Minibinder variants against a bacterial KTSC domain-containing protein

The surface covered by the binder is a patch of strands and neighbouring loops on a bacterial KTSC domain-containing protein. It mixes acidic and polar side chains with aliphatic and aromatic ones. The binder is a 90-residue helical miniprotein.

Target sequence, which may be one domain of the full protein: MRFEDVYFSKEDRYSIGLETDSGRYYISIPVSNGLVDYEEYYAIDTEQYKLFLGNKSAAIPFVEACRRHEHDDLLIQKPGTNRGTPV

Starting binder sequence: RSARERRMAELLPEIARLAREELLPHPKFHFKEAGPEVFRKMLERPGELTRRDVETLRMIANTIRDSGPVEMADMAEEFLDEAEEELDEQ

Predicted complex (target, then binder):
């Protein structure tokens, strides 16, 4: 897997990009479990990708839902037993 | 015991290779301060691992499964199973 960011929001702490091996678009958020800082990658479709890149505020409800674990079915990599929390 | 040591010795080079080739170049995967030390200890001095070290490494391996190369996580978990059995016999 190779995640390549197209956009990074420092203020709202998310990224948008493309996973180049599969061609899947994503939003990612930073998380931490005290041992590792990493990213959780959520698959988005082409229409979401275009919308969020064209209107950054439109991404915020989706990003906040990811932080509440409301989009776990969209995770590109399934979480393990010591899943990090949003930071 | 000899079989356990042989299996651990087989796994370690592959874990190190995947760490070098896939994990460390990952732009958004960062060990916190304690993580690199315990991971290096596993690679360089596996016979000195404590139960606490094994617990920490399992948490790291689970995190690798979440955002890194799954193959590396699988190998690390198998290595840690063997290391824990060795500790149980001490």
């Amino acid at each position: 897997m190779r995640f390549e960011d197209v956009y990074f929001s420092k203020e709202d702490r998310y990224s948008i990009g493309l996973e180049t091996d599969s061609g899947r678009y994503y939003i990612s958020i930073p998380v931490s479990n005290g041992l590792v800082d990493y990213e959780e990658y959520y698959a988005i479709d082409t229409e979401q990708y275009k919308l969020f890149l064209g209107n950054k505020s439109a991404a915020i409800p989706f990003v906040e839902a990811c932080r509440r674990h409301e989009h776990d079915d969209l995770l590109i990599q399934k979480p393990g037993t010591n899943r990090g929390t949003p930071v | 015991r000899s079989a356990r040591e042989r299996r651990m010795a087989e796994l370690l080079p592959e874990i190190a290779r995947l760490a070098r080739e896939e994990l460390l170049p990952h732009p958004k995967f960062h060990f916190k301060e304690a993580g690199p030390e315990v991971f290096r200890k596993m690679l360089e001095r596996p016979g000195e691992l404590t139960r606490r070290d094994v617990e920490t490494l399992r948490m790291i391996a689970n995190t690798i499964r979440d955002s890194g190369p799954v193959e590396m996580a699988d190998m690390a978990e198998e290595f840690l199973d063997e290391a824990e059995e060795e500790l149980d016999e001490q």

All structures here are computed, as is the direction of every change in binding, and none has been checked by experiment. Each design is made from the best one so far, called the reference, and compared with it. The first reference is the starting binder, whose placement on the target is uncertain, so it offers no dependable contacts for comparison.

The first design carries N62->D in binder helix 3, and predicted binding is essentially unchanged. The aspartate hydrogen bonds to the backbone of target T81 and N82 and makes another hydrogen bond to N82. A carboxylate is a good acceptor for the amide groups of a loop, but these contacts bring no clear advantage, and the mutation is not kept.

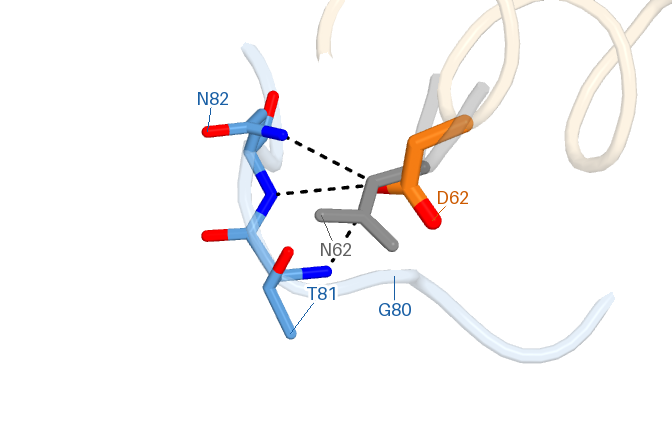
Binder N62->D beside target G80, T81 and N82, with the old side chain in gray, the new one in orange and target residues in blue. In every panel, a dashed line is a polar contact in that particular model; only those that persist from model to model count as bonds in the text.

With I60->R, also in helix 3, the modelled interaction gets weaker. A branched hydrocarbon gives way to a long, positively charged side chain that is costly to bury. The position may prefer a nonpolar residue, though neither version is placed well enough to show it.

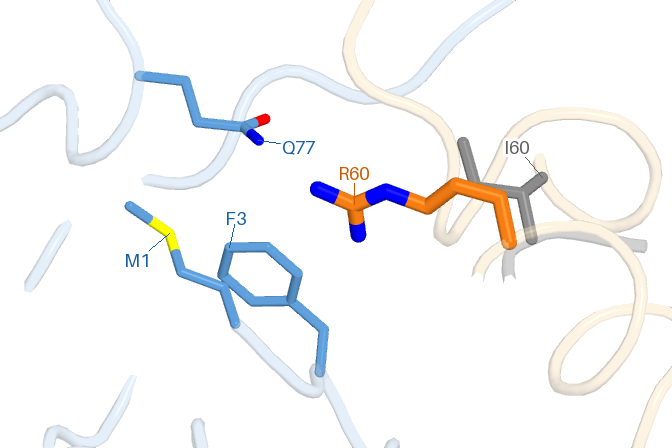
Binder I60->R with target M1, F3 and Q77, the old binder overlaid on the new pose.

The double mutation K28->R/F29->Y, in a binder loop, is predicted to diminish binding. Both changes are conservative, keeping the positive charge at 28 and the aromatic ring at 29. No reliable contacts account for the loss, and the two effects cannot be separated.

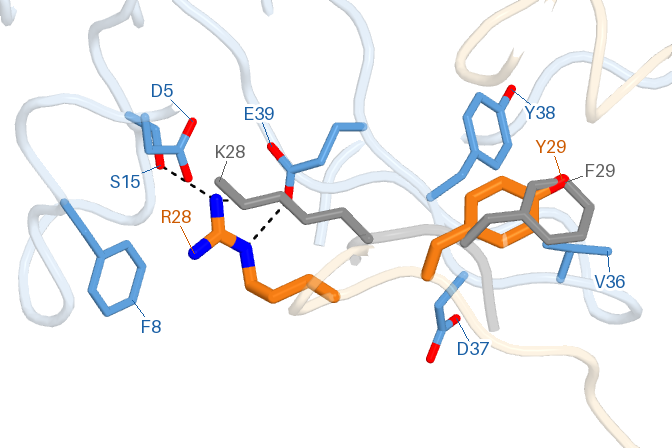
Binder K28->R/F29->Y with target D5, F8, S15 and V36 through E39.

Predicted binding is reduced by F31->K/R65->V. The binder loop trades an aromatic ring for a charge, while helix 3 trades a charge for valine, which is generally less comfortable in a helix. Either could be responsible, and the complex is too uncertain to tell.

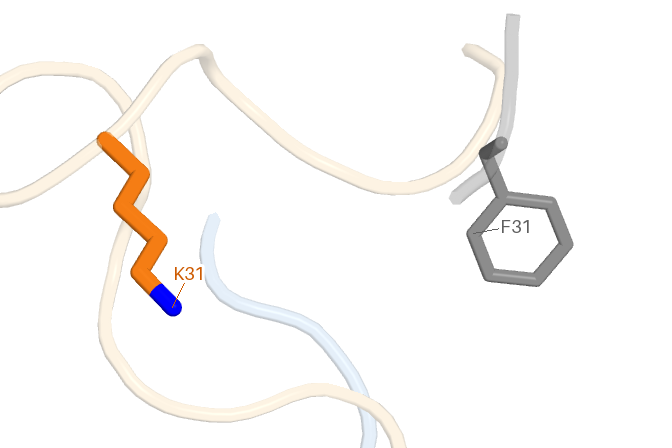
Binder F31->K, the old binder overlaid on the new pose, with no target residue near enough to draw.

The design with H26->I/K28->F is predicted to bind more weakly. Two polar residues in the binder loop become hydrophobic, removing the lysine's charge and both side chains' capacity for hydrogen bonding. Without a settled pose, any link between that chemistry and the result is tentative.

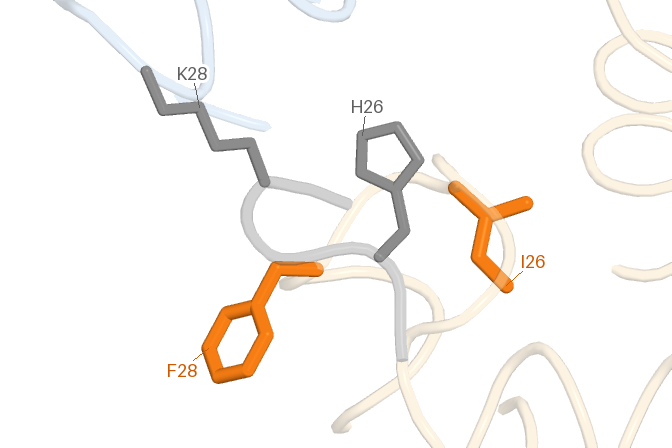
Binder H26->I/K28->F, the old binder overlaid on the new pose, with no target residue in drawing range.

Back in helix 3, N62->T weakens the modelled interaction. Threonine branches close to the backbone, whereas asparagine and the tolerated aspartate share a different shape. Shape may therefore matter more than charge at binder position 62, although this design supplies no trustworthy contacts.

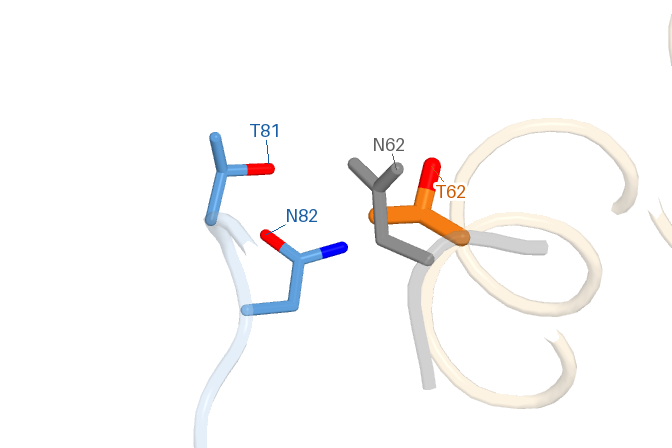
Binder N62->T beside target T81 and N82.

F31->Y, alone in the binder loop, is predicted to diminish binding. The only addition is a hydroxyl on the ring. Such a group can be costly if buried without a partner, but the binder's position is too doubtful to establish that here.

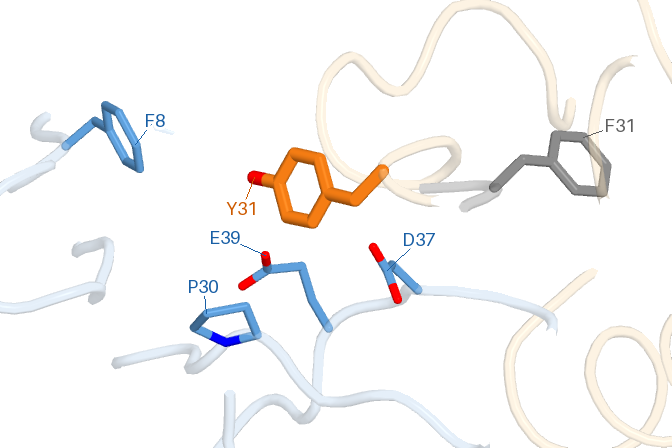
Binder F31->Y with target F8, P30, D37 and E39, the old binder overlaid on the new pose.

For F29->E, predicted binding is reduced. A hydrophobic ring in the binder loop becomes a flexible acid. Lost nonpolar surface and added charge are both plausible causes, and there is no dependable pose to distinguish them.

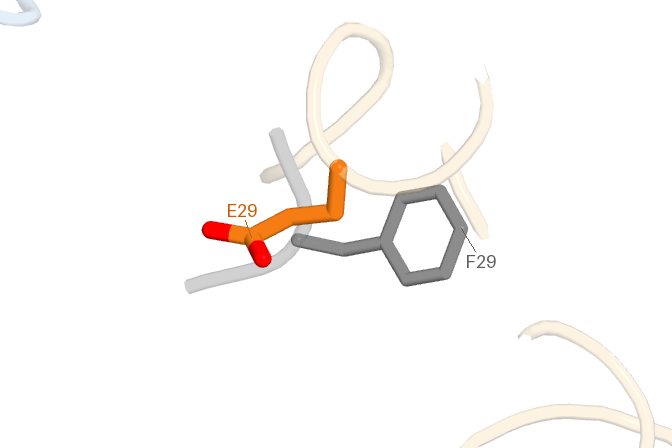
Binder F29->E, the old binder overlaid on the new pose, with no target residue close enough to show.

The modelled interaction gets weaker with H30->W. Tryptophan puts a larger, more hydrophobic ring system into the binder loop. How this design sits on the target is unresolved, leaving the loss unexplained.

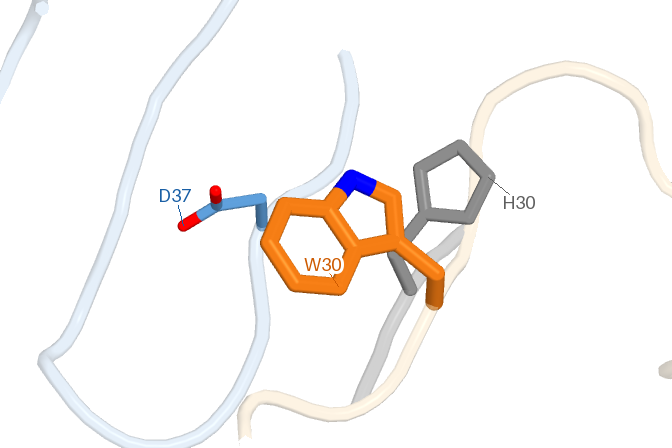
Binder H30->W beside target D37.

D66->N, in helix 3, leaves predicted binding about the same. The amide removes a negative charge while preserving size and shape, and the placement stays uncertain. Neutralising this binder position appears to do little in this background, and the aspartate is retained.

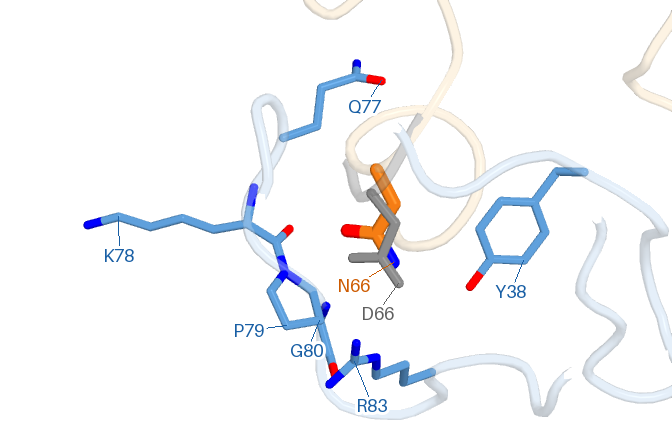
Binder D66->N with target Y38, Q77 through G80, and R83.

With F29->Q, the binder is predicted to bind more weakly. Glutamine is neutral, so charge alone is unlikely to explain the earlier glutamate result. Every replacement tried at binder position 29 is more polar than phenylalanine, suggesting a preference for the plain ring, though no reliable contacts confirm it. The starting binder is still the reference.

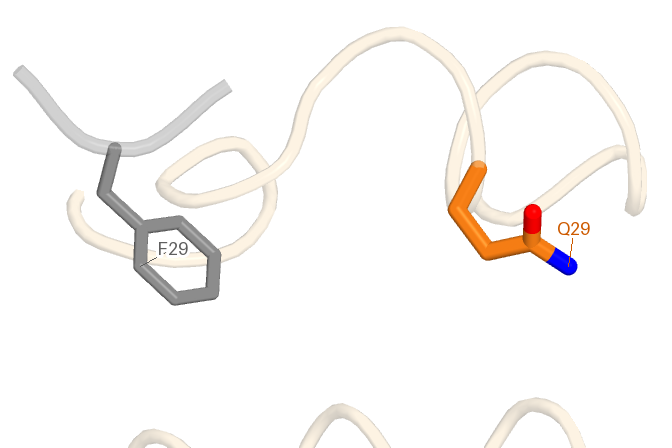
Binder F29->Q, the old binder overlaid on the new pose, with no target residue near enough to draw.

T56->D/T63->A, both in helix 3, is predicted to boost binding greatly. The binder now takes a well-defined position, with its D56 against target L35 and its A63 against target V36 and Y38. Alanine favors helices, and its methyl group may let this helix lie closer to the target strand than threonine allows. The mutations arrive together, however, so neither can be given the credit. Both are carried forward in the new reference.

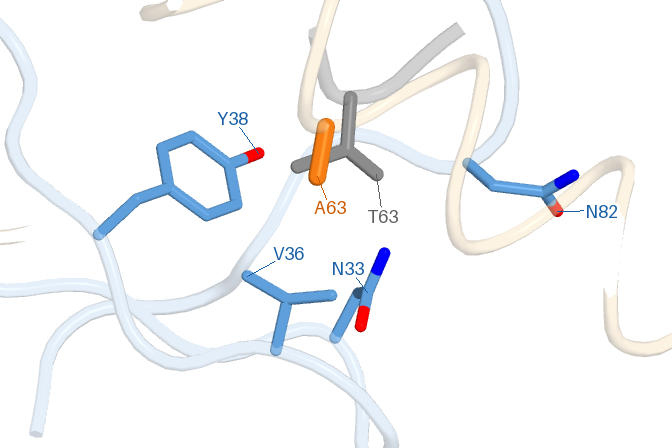
Binder T63->A with target N33, V36, Y38 and N82.

In the binder loop, K32->H reduces predicted binding. The lysine lies along target G34, L35, V36 and D37, forms a salt bridge with D37 and hydrogen bonds to target S32. Histidine keeps the contacts with G34 and L35, including a backbone-to-backbone hydrogen bond with L35, but loses the rest. The likely cost is this smaller overall footprint, with nothing gained in exchange.

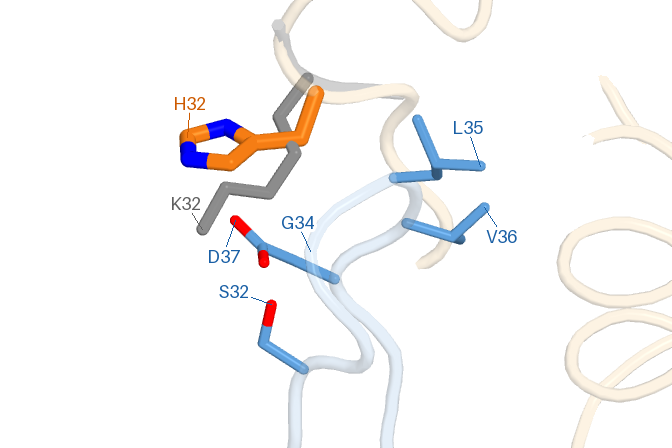
Binder K32->H with target S32 and G34 through D37.

The modelled interaction gets much weaker with K28->R/H30->Y. In the reference, binder K28 forms salt bridges with target D5 and E39 and a hydrogen bond with target S15, while the backbone of binder H30 pairs with that of target D37. The mutant has no dependable placement at all. Arginine's broad tip may fit poorly where lysine's compact amine meets three partners, or tyrosine may disturb the backbone pairing. Both designs containing R28 lose ground, but neither tests it alone.

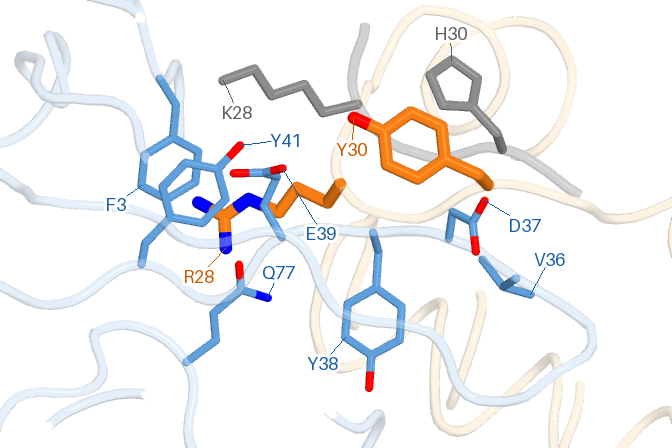
Binder K28->R/H30->Y overlaid on the earlier design's pose, with target F3, V36 through E39, Y41 and Q77.

The design with D66->S in helix 3 is predicted to bind more tightly. The aspartate rests against target Y38 and P79 and hydrogen bonds to Y38 and the backbone of target G80. Serine keeps only the packing against Y38 and adds a hydrogen bond from its own backbone to target Q77. Elsewhere, binder F31 now meets target V36, and binder N62 contacts G80 and hydrogen bonds to its backbone. Since asparagine made little difference, albeit in an earlier background, smaller size may matter more than lost charge, perhaps by letting neighbours settle onto the target. S66 joins the reference.

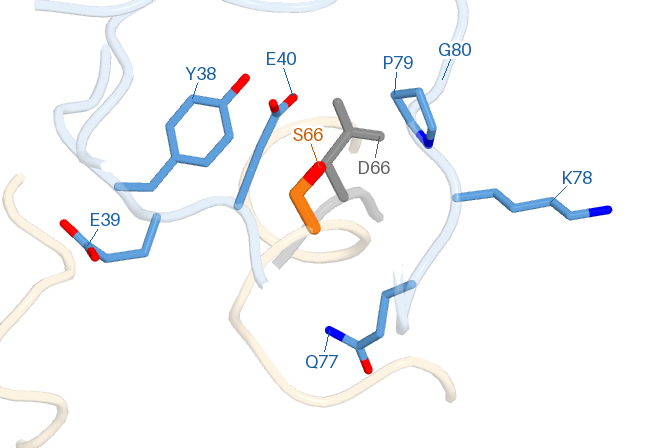
Binder D66->S with target Y38 through E40 and Q77 through G80.

M59->F, in helix 3, is predicted to diminish binding. Methionine touches target N33, L35 and N82, and its backbone hydrogen bonds to N33. Phenylalanine preserves all of this except the contact with L35. A flexible chain seems better able than a rigid ring to reach all three residues across two target loops, and M59 stays.

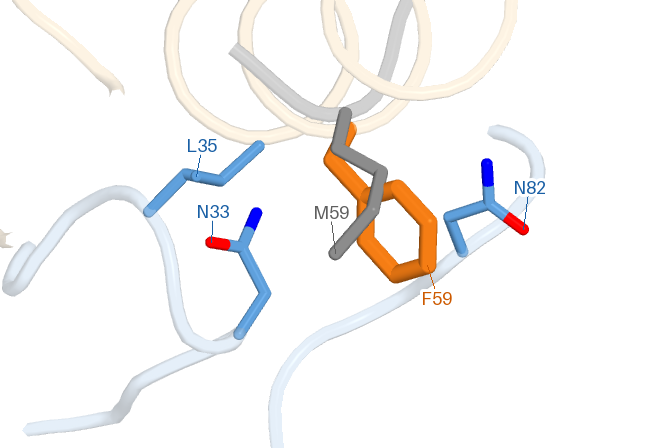
Binder M59->F with target N33, L35 and N82.

With P69->I, in the loop after helix 3, the modelled interaction gets much stronger. Neither proline nor isoleucine makes a lasting contact with the target, and the differences appear elsewhere. Binder R65 gains packing against target Q77, while binder S66 exchanges its backbone hydrogen bond to Q77 for a bond to the backbone of target E39. Binder F29 loses contact with target Y38, as does binder V70 with target Q77. Removing proline's backbone constraint may let the end of the helix sit differently, but these modest shifts do not clearly explain so large a gain. This design becomes the reference.

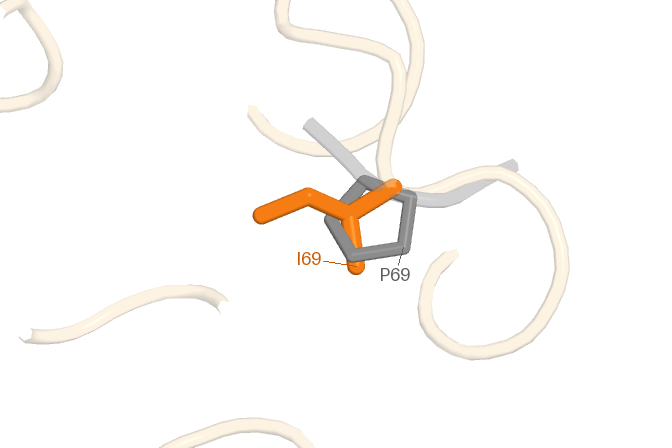
Binder P69->I, with no target residue close enough to draw.

Predicted binding is about unchanged by K32->T in the binder loop. Threonine gives up the lysine's contacts with target S32 and D37, including the salt bridge. It keeps the packing against target G34, L35 and V36 and the backbone pairing with L35, and adds hydrogen bonds to the backbone of G34 and L35. The salt bridge thus appears replaceable: histidine also lost it, but lacked both the V36 contact and these added bonds. The reference keeps K32.

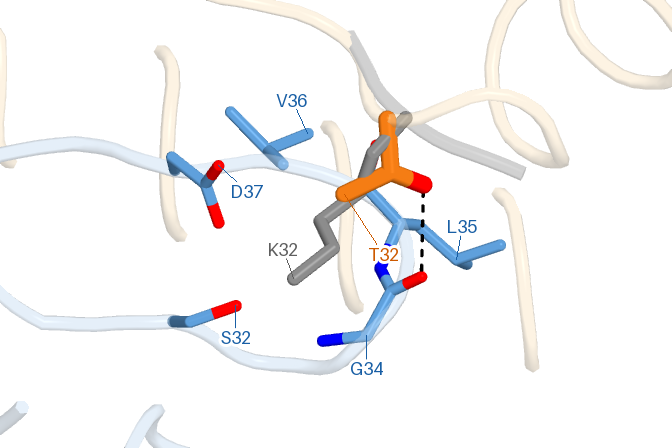
Binder K32->T with target S32 and G34 through D37.

With A63->Y in helix 3, the binder is predicted to bind far more weakly. Alanine sits against target V36 and Y38, whereas the tyrosine design can no longer be placed reliably. The large ring probably has no room between helix and strand, a reading consistent with the earlier gain when alanine replaced threonine as part of a pair.

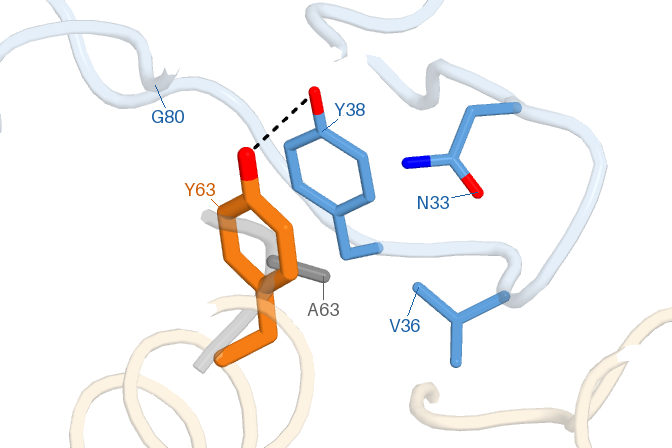
Binder A63->Y with target N33, V36, Y38 and G80.

The best design overall carries T56->D/T63->A/D66->S/P69->I. It is predicted to bind far more tightly than the starting binder, and its interface is modelled with confidence.

Final binder sequence: RSARERRMAELLPEIARLAREELLPHPKFHFKEAGPEVFRKMLERPGELTRRDVEDLRMIANAIRSSGIVEMADMAEEFLDEAEEELDEQ

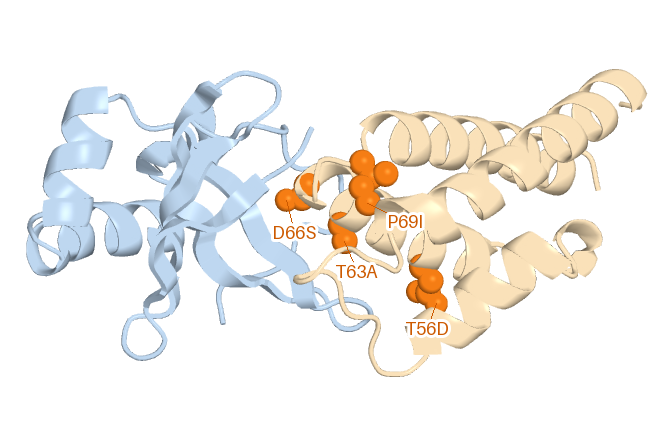
The whole final complex, with the target in pale blue, the binder in pale orange and side chains that differ from the start as orange spheres.

The predictions favor a binder that covers target L35 through E39 with both a loop and a helix. In the binder loop, lysine at 28 meets target D5, E39 and S15, phenylalanines at 29 and 31 cover target V36, and the backbones of 30 and 32 pair with target D37 and L35. Histidine is the preferred residue among those tried at 30. Position 32 accepts either lysine, which reaches target D37, or threonine, which bonds to the target backbone.

Along binder helix 3, the predictions favor flexible methionine at 59, nonpolar isoleucine at 60 against target L35 and V36, and small residues at 63 and 66 against target Y38. Aspartate at 56 touches target L35, though its own contribution is untested. Asparagine at 62 bonds to the backbone of target G80, and aspartate is tolerated there in the starting background. Arginine at 65 lies against target Q77. Just beyond the helix, isoleucine is strongly preferred to proline at 69, despite having no steady target contact.

The same predictions argue against aromatic bulk at binder positions 59 and 63, arginine at 60, threonine at 62, tryptophan at 30, histidine at 32, and more polar replacements for the phenylalanines at 29 and 31. Replacing K28 also looks risky, although that evidence comes only from paired mutations.